# Designing a nanobody against ribosomal protein uS8

A lone tryptophan ends the chain of our target, small ribosomal subunit protein uS8. It lies beside a loop of leucines and glycines that offers nonpolar surface and backbone groups for hydrogen bonding.

Target: MTMTDPIADMLSRVRNASNAHHDTVSMPSSKIKANIAEILKQEGYIANYTVEDAKVGKTLSLELKYSNTRERSIAGLRRVSKPGLRVYAKSTNLPQVLGGLGVAIISTSQGLLTDRQATEKGVGGEVLAYVW

Starting nanobody: QVQLQESGGGLVQAGGSLRLSCAASGTILSDYVVGWYRQAPGKQREWVAGIFPSGIGRYADFVKGRFTISRDNAKNTVFLQMNSLKPEDTAVYYCNRLSVDRPLLPGPWGKGTQVTVSS

Predicted structure:
Amino acid sequence: MTMTDPIADMLSRVRNASNAHHDTVSMPSSKIKANIAEILKQEGYIANYTVEDAKVGKTLSLELKYSNTRERSIAGLRRVSKPGLRVYAKSTNLPQVLGGLGVAIISTSQGLLTDRQATEKGVGGEVLAYVW
Amino acid sequence: QVQLQESGGGLVQAGGSLRLSCAASGTILSDYVVGWYRQAPGKQREWVAGIFPSGIGRYADFVKGRFTISRDNAKNTVFLQMNSLKPEDTAVYYCNRLSVDRPLLPGPWGKGTQVTVSS
Repeated sequence: MTMTDPIADMLSRVRNASNAHHDTVSMPSSKIKANIAEILKQEGYIANYTVEDAKVGKTLSLELKYSNTRERSIAGLRRVSKPGLRVYAKSTNLPQVLGGLGVAIISTSQGLLTDRQATEKGVGGEVLAYVW
Repeated sequence: QVQLQESGGGLVQAGGSLRLSCAASGTILSDYVVGWYRQAPGKQREWVAGIFPSGIGRYADFVKGRFTISRDNAKNTVFLQMNSLKPEDTAVYYCNRLSVDRPLLPGPWGKGTQVTVSS
């Protein structure tokens, strides 16, 4: 068995935990996963995240968020750029998710940005995921 | 054929209120995300608020508690209650129906409804 897309694995863990209405989801941490978690927190999709030492490496834990009626804060997640089929967008044609209600996570020369942040900074990059 | 009709705009003084309506034919709005968007002259269209099939509402940061999105399923209509209006809220307001399964495929845009807020 081979882990070929750690970002897709992260998104799957979050989706599965959210669908099951769990309070938290944990996974091995990495810089890219922690950066994705930061965008999710800033955009209001998760309540918080932590990175803590473990016996081996570090663990990333996300606190999932639900409405008063138990509706998930994350309605959907989609892995876009994949190993073997990368997807890029120019700063002038960054994708809009639900007309701007959702976000696209863009890997740029200035780090991971939302589509709005990347547009403001005039940078494009690899389209990692859509969240809505 | 899905059609959305925006109404309820008009001229109002700063601090005032308006209620916008989005009435639909050819679709059941409660099955979709319905979003309100606005476009001021010379600016890009921007998202304002959205209501999910569950009834949960989401709002852009600049709204900050001044607007409330709601839905009347019997009338197949979504509303945007706009309070504490400011001159910078002046724009044409549009509604649109979107599917969470295909989040990049907005429906066709209508003519919108003009909101003008005088100082």

Residues are numbered sequentially along each chain, not by an antibody scheme. All structures and binding changes here are computed, not measured.

Initially, the binder's framework residues Tyr37 and Trp47 meet the target's Leu98–Leu101 loop. Of the binder's variable loops, CDR2 reaches target Glu71, Ser73, Ala75 and Leu101, while CDR3 covers target Val97, Leu98, Tyr130 and Trp132. Every substitution is made in the template, the best binder so far.

## Mutant 1

Q: What follows from isoleucine in place of Phe52, aspartate in place of Ser99 and glycine in place of Leu104?

A: Predicted binding is much weaker, and the template stays. In it, Phe52 rests against target Ala75 and Leu101, and Leu104 against target Val97 and Tyr130. Shrinking both may cost nonpolar contact, but the mutant cannot be placed reliably enough to tell.

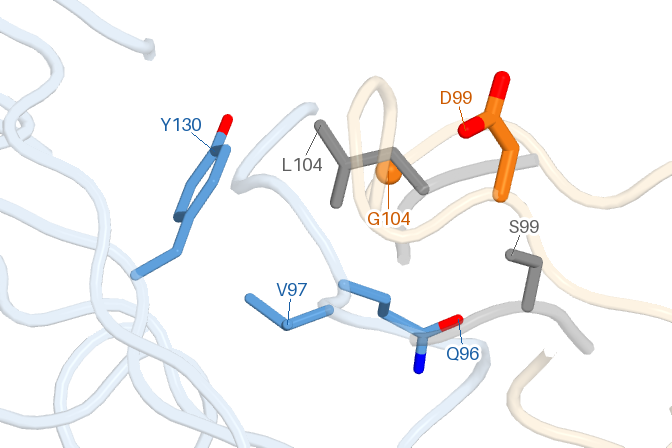
Glycine in place of Leu104 and aspartate in place of Ser99, with old side chains gray, new ones orange, and target Gln96, Val97 and Tyr130 blue. In every panel, a dashed line is a polar contact in that particular model; a bond that most other predictions lack is treated as absent in the text.

## Mutant 2

Q: What about methionine in place of Val33, in CDR1, and valine in place of Ile56, in CDR2?

A: The pair is expected to hurt and is dropped. Met33 reaches target Leu98 and Trp132, where valine only grazed target Leu101. Elsewhere, the binder trades hydrogen bonds to target Ser73 and Arg78 for ones to Tyr45 and Leu101. These mixed changes leave the result unexplained.

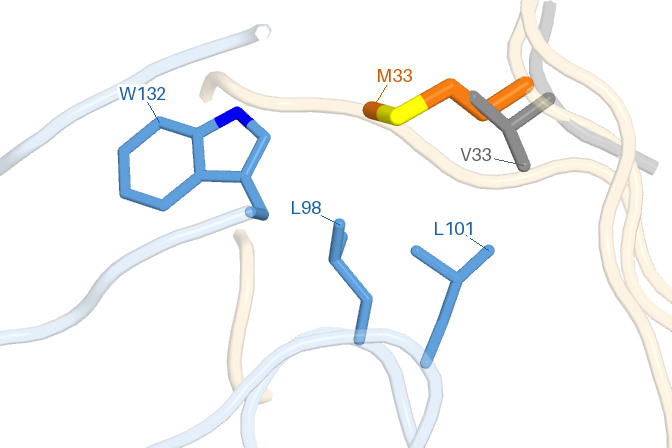
Methionine in place of Val33, with target Leu98, Leu101 and Trp132.

## Mutant 3

Q: How does the binder fare with arginine in place of Gly50 and valine in place of Leu104?

A: By the model, it is far less likely to bind, so neither is kept. No dependable complex emerges. Gly50 lies just beside target Leu101, suggesting little room for a long, charged side chain, though shortening Leu104 could also matter.

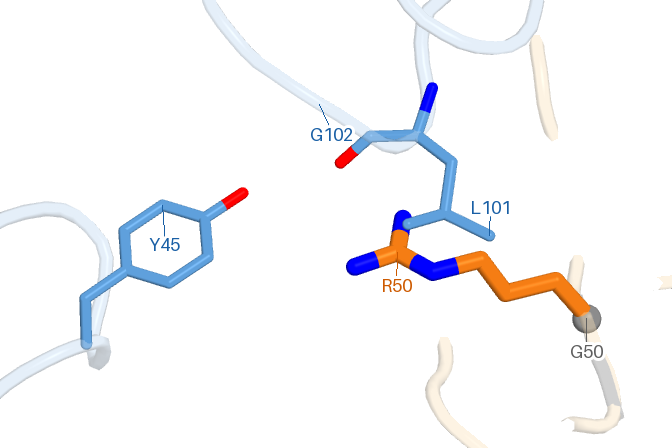
Arginine in place of Gly50, laid onto the template's pose, with target Tyr45, Leu101 and Gly102.

## Mutant 4

Q: What comes of alanine in place of Val33 and threonine in place of Gly57?

A: Predicted binding is much stronger, and this becomes the template. Ala33 touches target Leu98, and binder Phe52 extends its contacts to target Leu98 and Trp132, although hydrogen bonds to target Ser73 and Arg78 disappear. A smaller neighbor may let the ring settle in. Thr57 makes no lasting contact but could shape CDR2, so neither substitution earns sole credit.

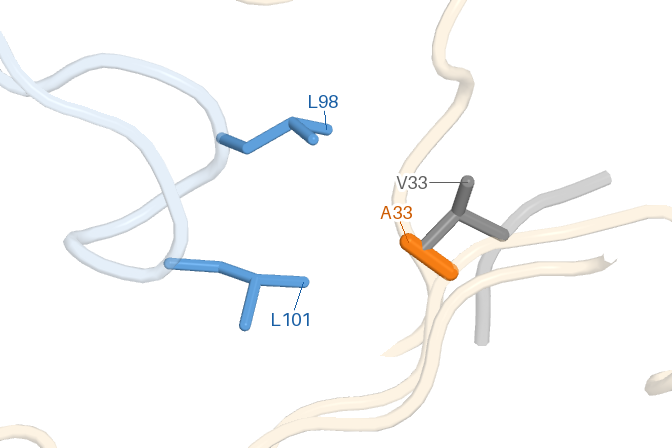
Alanine in place of Val33, with target Leu98 and Leu101.

## Mutant 5

Q: What happens with arginine in place of Gly50, tyrosine in place of Phe52 and lysine in place of Pro103?

A: Affinity is expected to fall sharply, leaving the template unchanged. The model finds no convincing arrangement. All three add polar groups near the target's nonpolar Leu98, Leu101 or Trp132, where burying them would probably be costly.

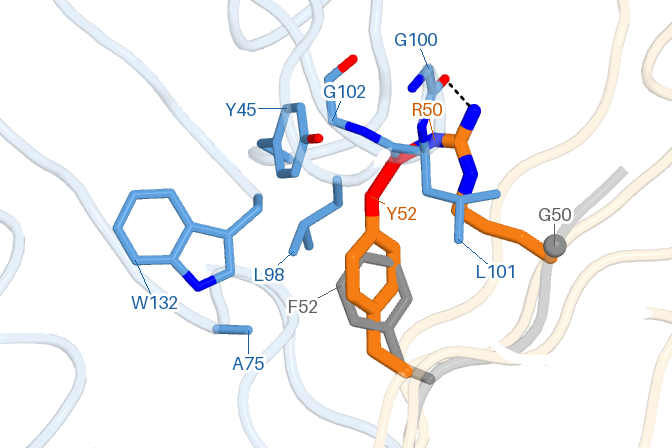
Tyrosine in place of Phe52 and arginine in place of Gly50, with target Ala75, Leu98, Leu101 and Trp132.

## Mutant 6

Q: And lysine in place of Asp31, phenylalanine in place of binder Leu98 and asparagine in place of Arg102?

A: The set is expected to enhance affinity, and all three carry forward. Phe98 keeps leucine's contact with target Leu98 and adds Gly99, whose unshielded backbone may suit a flat ring. Binder Tyr37 moves its hydrogen bond from target Gly99 to Leu98. Positions 31 and 102 form no stable contacts, so any contribution is presumably indirect.

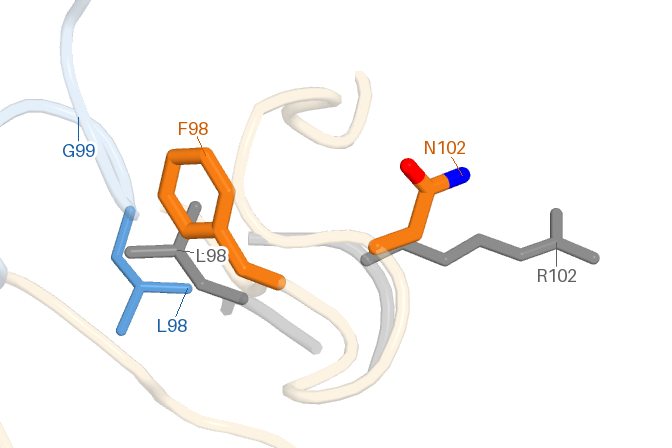
Phenylalanine in place of binder Leu98 and asparagine in place of Arg102, with target Leu98 and Gly99.

## Mutant 7

Q: What does leucine in place of both Phe52 and Ile56 do?

A: It greatly weakens predicted binding, and the template stands. Leu52 retains target Leu101 and Trp132 but loses Ala75 and Leu98, suggesting that it cannot span the ring's patch. Residue 56 leaves target Ser67 and Glu71 for Tyr45, and binder Tyr37 loses its hold on the target loop.

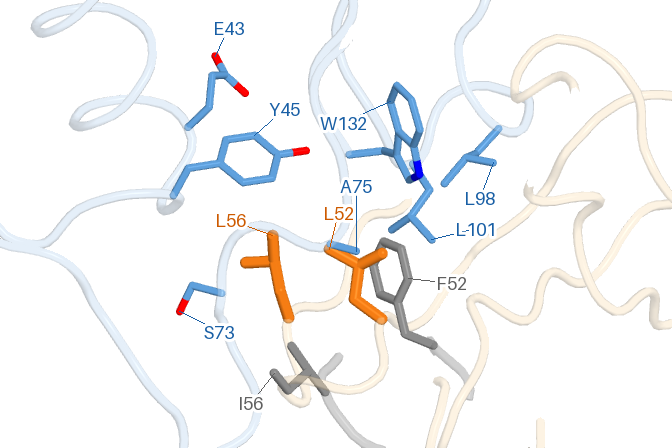
Leucine in place of Phe52 and Ile56, with target Tyr45, Ala75, Leu98, Leu101 and Trp132.

## Mutant 8

Q: What about aspartate in place of Gly50, proline in place of Phe98 and glycine in place of Ser99?

A: Binding is far less likely, by the model, and the mutant is discarded. Without a trustworthy pose, the cause is uncertain. Aspartate may force charge against target Leu101, while proline and glycine may distort the base of CDR3.

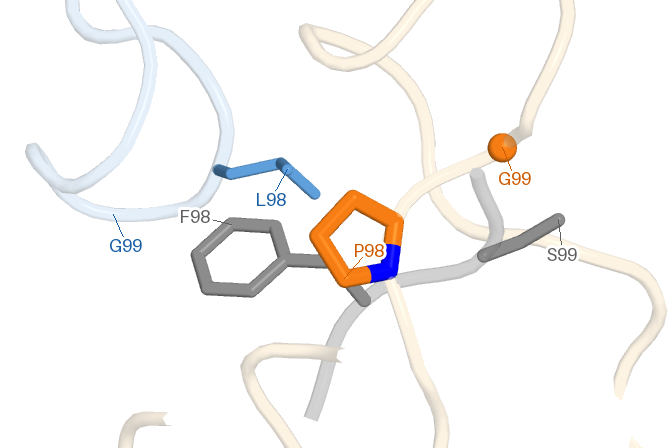
Proline in place of Phe98 and glycine in place of Ser99, with target Leu98 and Gly99.

## Mutant 9

Q: How do glutamine in place of Ala33 and lysine in place of Ile56 fare?

A: They are expected to reduce affinity and are not retained. Lys56 swaps contact with target Ser67 and Glu71 for a hydrogen bond to the Glu43 backbone. Gln33 still touches target Leu98, but binder Phe52 loses that residue and target Ala75, perhaps crowded by its larger neighbor.

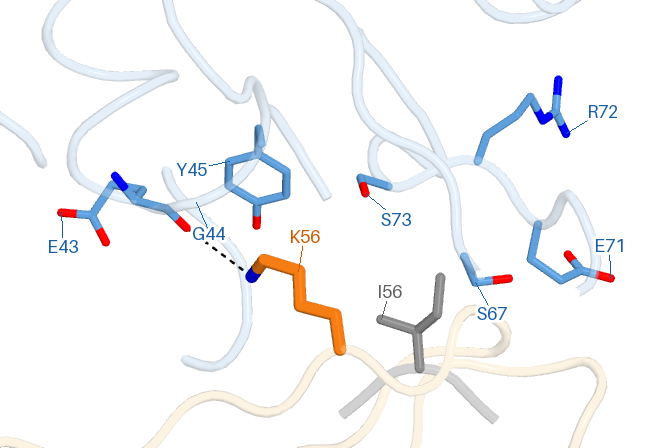
Lysine in place of Ile56, with target Glu43, Gly44, Ser67 and Glu71.

## Mutant 10

Q: What results from leucine in place of both Phe52 and Arg58?

A: Predicted binding is far weaker, so the template holds. There, Arg58 forms a salt bridge with target Glu43 and hydrogen bonds to Tyr45 and the backbones of Glu43 and Leu101. Leucine can make none of these and simply leans on target Arg72 and Leu101. Leu52 keeps only target Leu101, so both substitutions plausibly contribute.

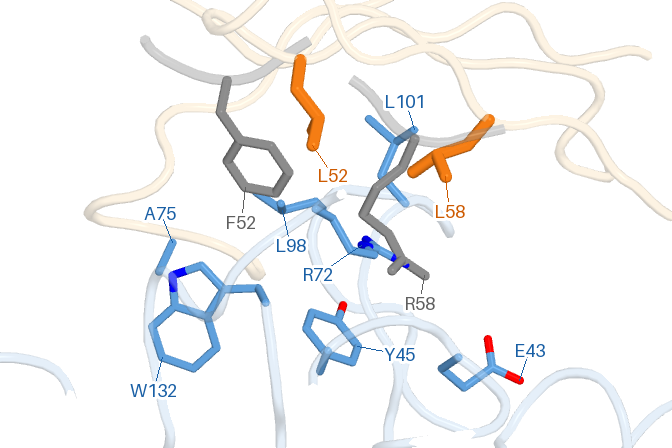
Leucine in place of Arg58 and Phe52, with target Glu43, Tyr45, Arg72, Leu101 and Trp132.

## Mutant 11

Q: What happens with aspartate in place of Ser99 and glutamate in place of Asp101?

A: The pair is expected to help and joins the template. As before, these CDR3 positions only brush target Leu98 and Arg78, respectively, so contacts do not explain the gain. Asp99 also appeared in mutant 1, hinting that its companions caused that loss.

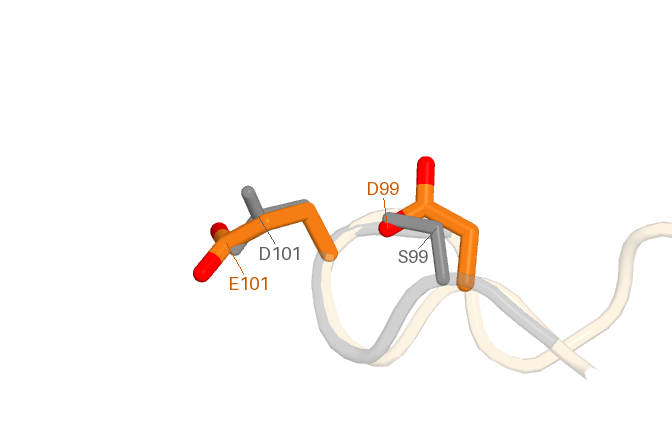
Glutamate in place of Asp101 and aspartate in place of Ser99, with no target residue near enough to draw.

## Mutant 12

Q: And tyrosine in place of Phe98 with lysine in place of Leu104?

A: Modelled binding is weaker, and neither is adopted. Tyr98 adds a hydrogen bond to the target's Gly99 backbone. Lys104 bonds to target Tyr130 but gives up leucine's contact with Val97. The new bonds may not repay the cost of stripping water from polar groups.

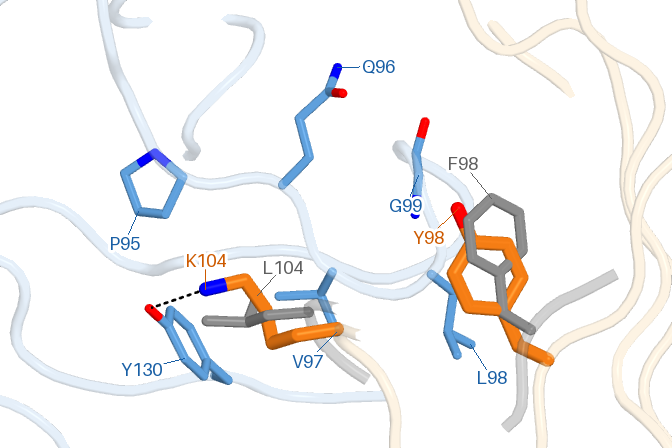
Lysine in place of Leu104 and tyrosine in place of Phe98, with target Gln96, Val97, Gly99 and Tyr130.

## Mutant 13

Q: What follows from aspartate in place of Ile56, tyrosine in place of Phe98 and phenylalanine in place of Glu101?

A: This mutant is less likely to bind, by the model, and is set aside. Asp56, Tyr98 and the Phe101 backbone gain hydrogen bonds to target Ser73, Gly99 and Arg78, respectively. However, isoleucine's packing against target Ser67 and Glu71 vanishes, and binder Phe52 loses target Ala75. Those losses may outweigh the added bonds.

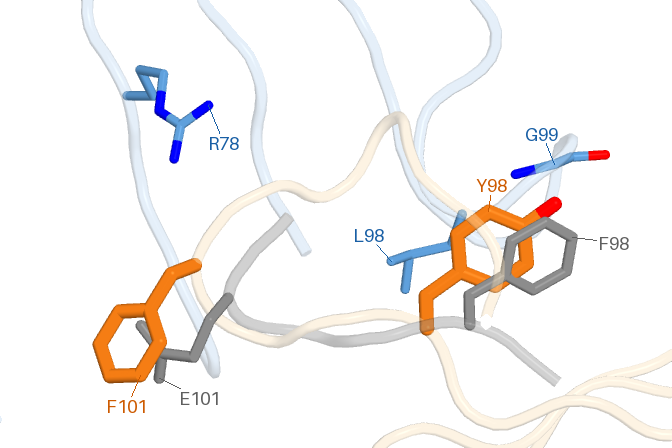
Tyrosine in place of Phe98 and phenylalanine in place of Glu101, with target Arg78, Leu98 and Gly99.

## Mutant 14

Q: What do leucine in place of Gly50 and phenylalanine in place of Val100 do?

A: They are expected to hurt badly, and the template remains. Leu50 presses on target Leu101 while binder Phe52 loses that contact, as though displaced. Val100 nestled against target Trp132 and hydrogen-bonded to it through the backbone, whereas the bulkier Phe100 merely skims it.

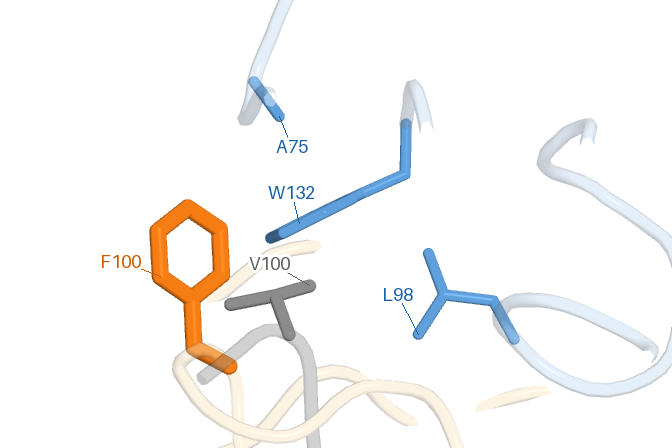
Phenylalanine in place of Val100, with target Ala75, Leu98 and Trp132.

## Mutant 15

Q: What about leucine in place of Arg58, phenylalanine in place of Val100 and valine in place of Pro103?

A: Predicted affinity drops steeply, and none is kept. Arginine's polar network around target Glu43 and Tyr45 disappears again. Phe100 touches target Trp132, but its backbone bond shifts to Arg78. Val103 preserves proline's backbone bond with target Leu98, so the lost network is the clearest suspect, though it is not isolated.

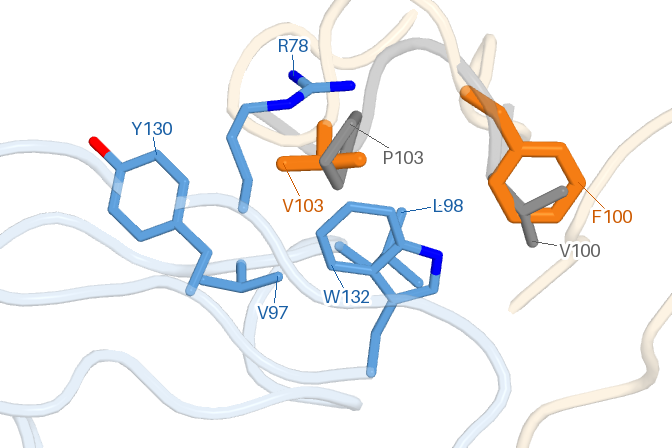
Valine in place of Pro103 and phenylalanine in place of Val100, with target Arg78, Val97, Leu98 and Trp132.

## Mutant 16

Q: What comes of phenylalanine in place of Ser54 and proline in place of Arg58?

A: Much weaker binding is predicted, so the template stays. Phe54 loses serine's contact with target Glu71, and Pro58, unable to donate hydrogen bonds, touches only target Arg72. New contacts with target Thr69 and Arg70 suggest that CDR2 has shifted.

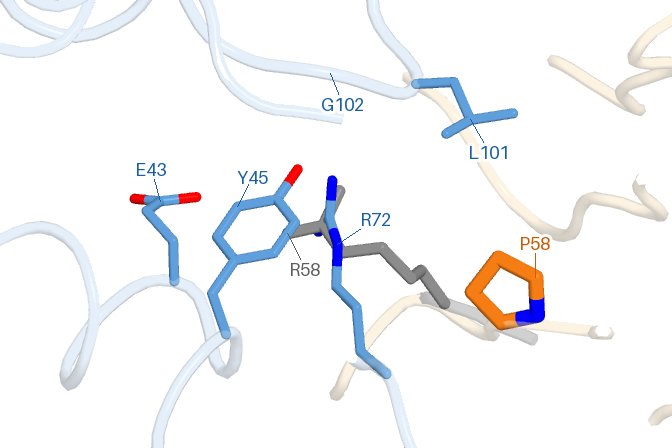
Proline in place of Arg58, with target Glu43, Tyr45, Arg72 and Leu101.

## Mutant 17

Q: How do tyrosine in place of Phe98 and alanine in place of Pro103 fare?

A: They are expected to reduce affinity greatly and are dropped. Tyr98 keeps the ring's contacts, while Ala103 retains target Leu98 and Trp132 and loses only Arg78. So small a change hardly explains the outcome, although proline's rigidity may help shape CDR3.

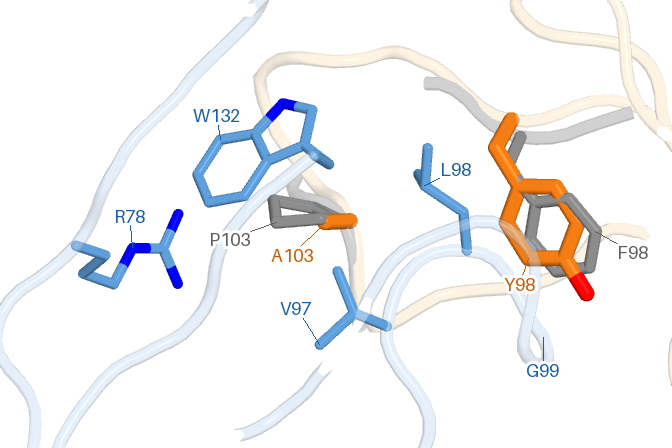
Alanine in place of Pro103 and tyrosine in place of Phe98, with target Arg78, Leu98, Gly99 and Trp132.

## What this target wants

Mutant 11 is the best design overall, with a confidently modelled interface and much stronger predicted binding than the start. It carries Lys31, Ala33, Thr57, Phe98, Asp99, Glu101 and Asn102.

Final nanobody: QVQLQESGGGLVQAGGSLRLSCAASGTILSKYAVGWYRQAPGKQREWVAGIFPSGITRYADFVKGRFTISRDNAKNTVFLQMNSLKPEDTAVYYCNRFDVENPLLPGPWGKGTQVTVSS

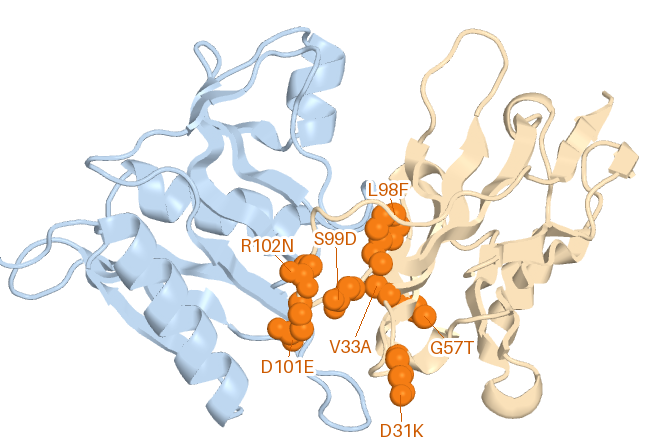
The final complex, with the target pale blue, the binder pale orange and side chains that differ from the start as orange spheres.

The predictions favor nonpolar cover over target Leu98, Leu101 and Trp132. On the binder, that means aromatic rings at 47, 52 and 98, compact valine at 100 and proline at 103, with leucine at 104 against target Val97 and Tyr130. Small residues at binder positions 33 and 50 appear to leave Phe52 room.

Around this core, the model favors binder Arg58 bonding to target Glu43 and Tyr45, binder Tyr37 and Pro103 holding the target's Leu98 backbone, and binder Ser54 and Ile56 lying against target Glu71.

The predictions argue against bulk or charge at binder position 50, removing the ring at 52, replacing Arg58 or Pro103, and trading nonpolar packing for extra hydrogen bonds at 56, 98 or 104. Because every mutant combines substitutions, these single-position preferences remain inferences.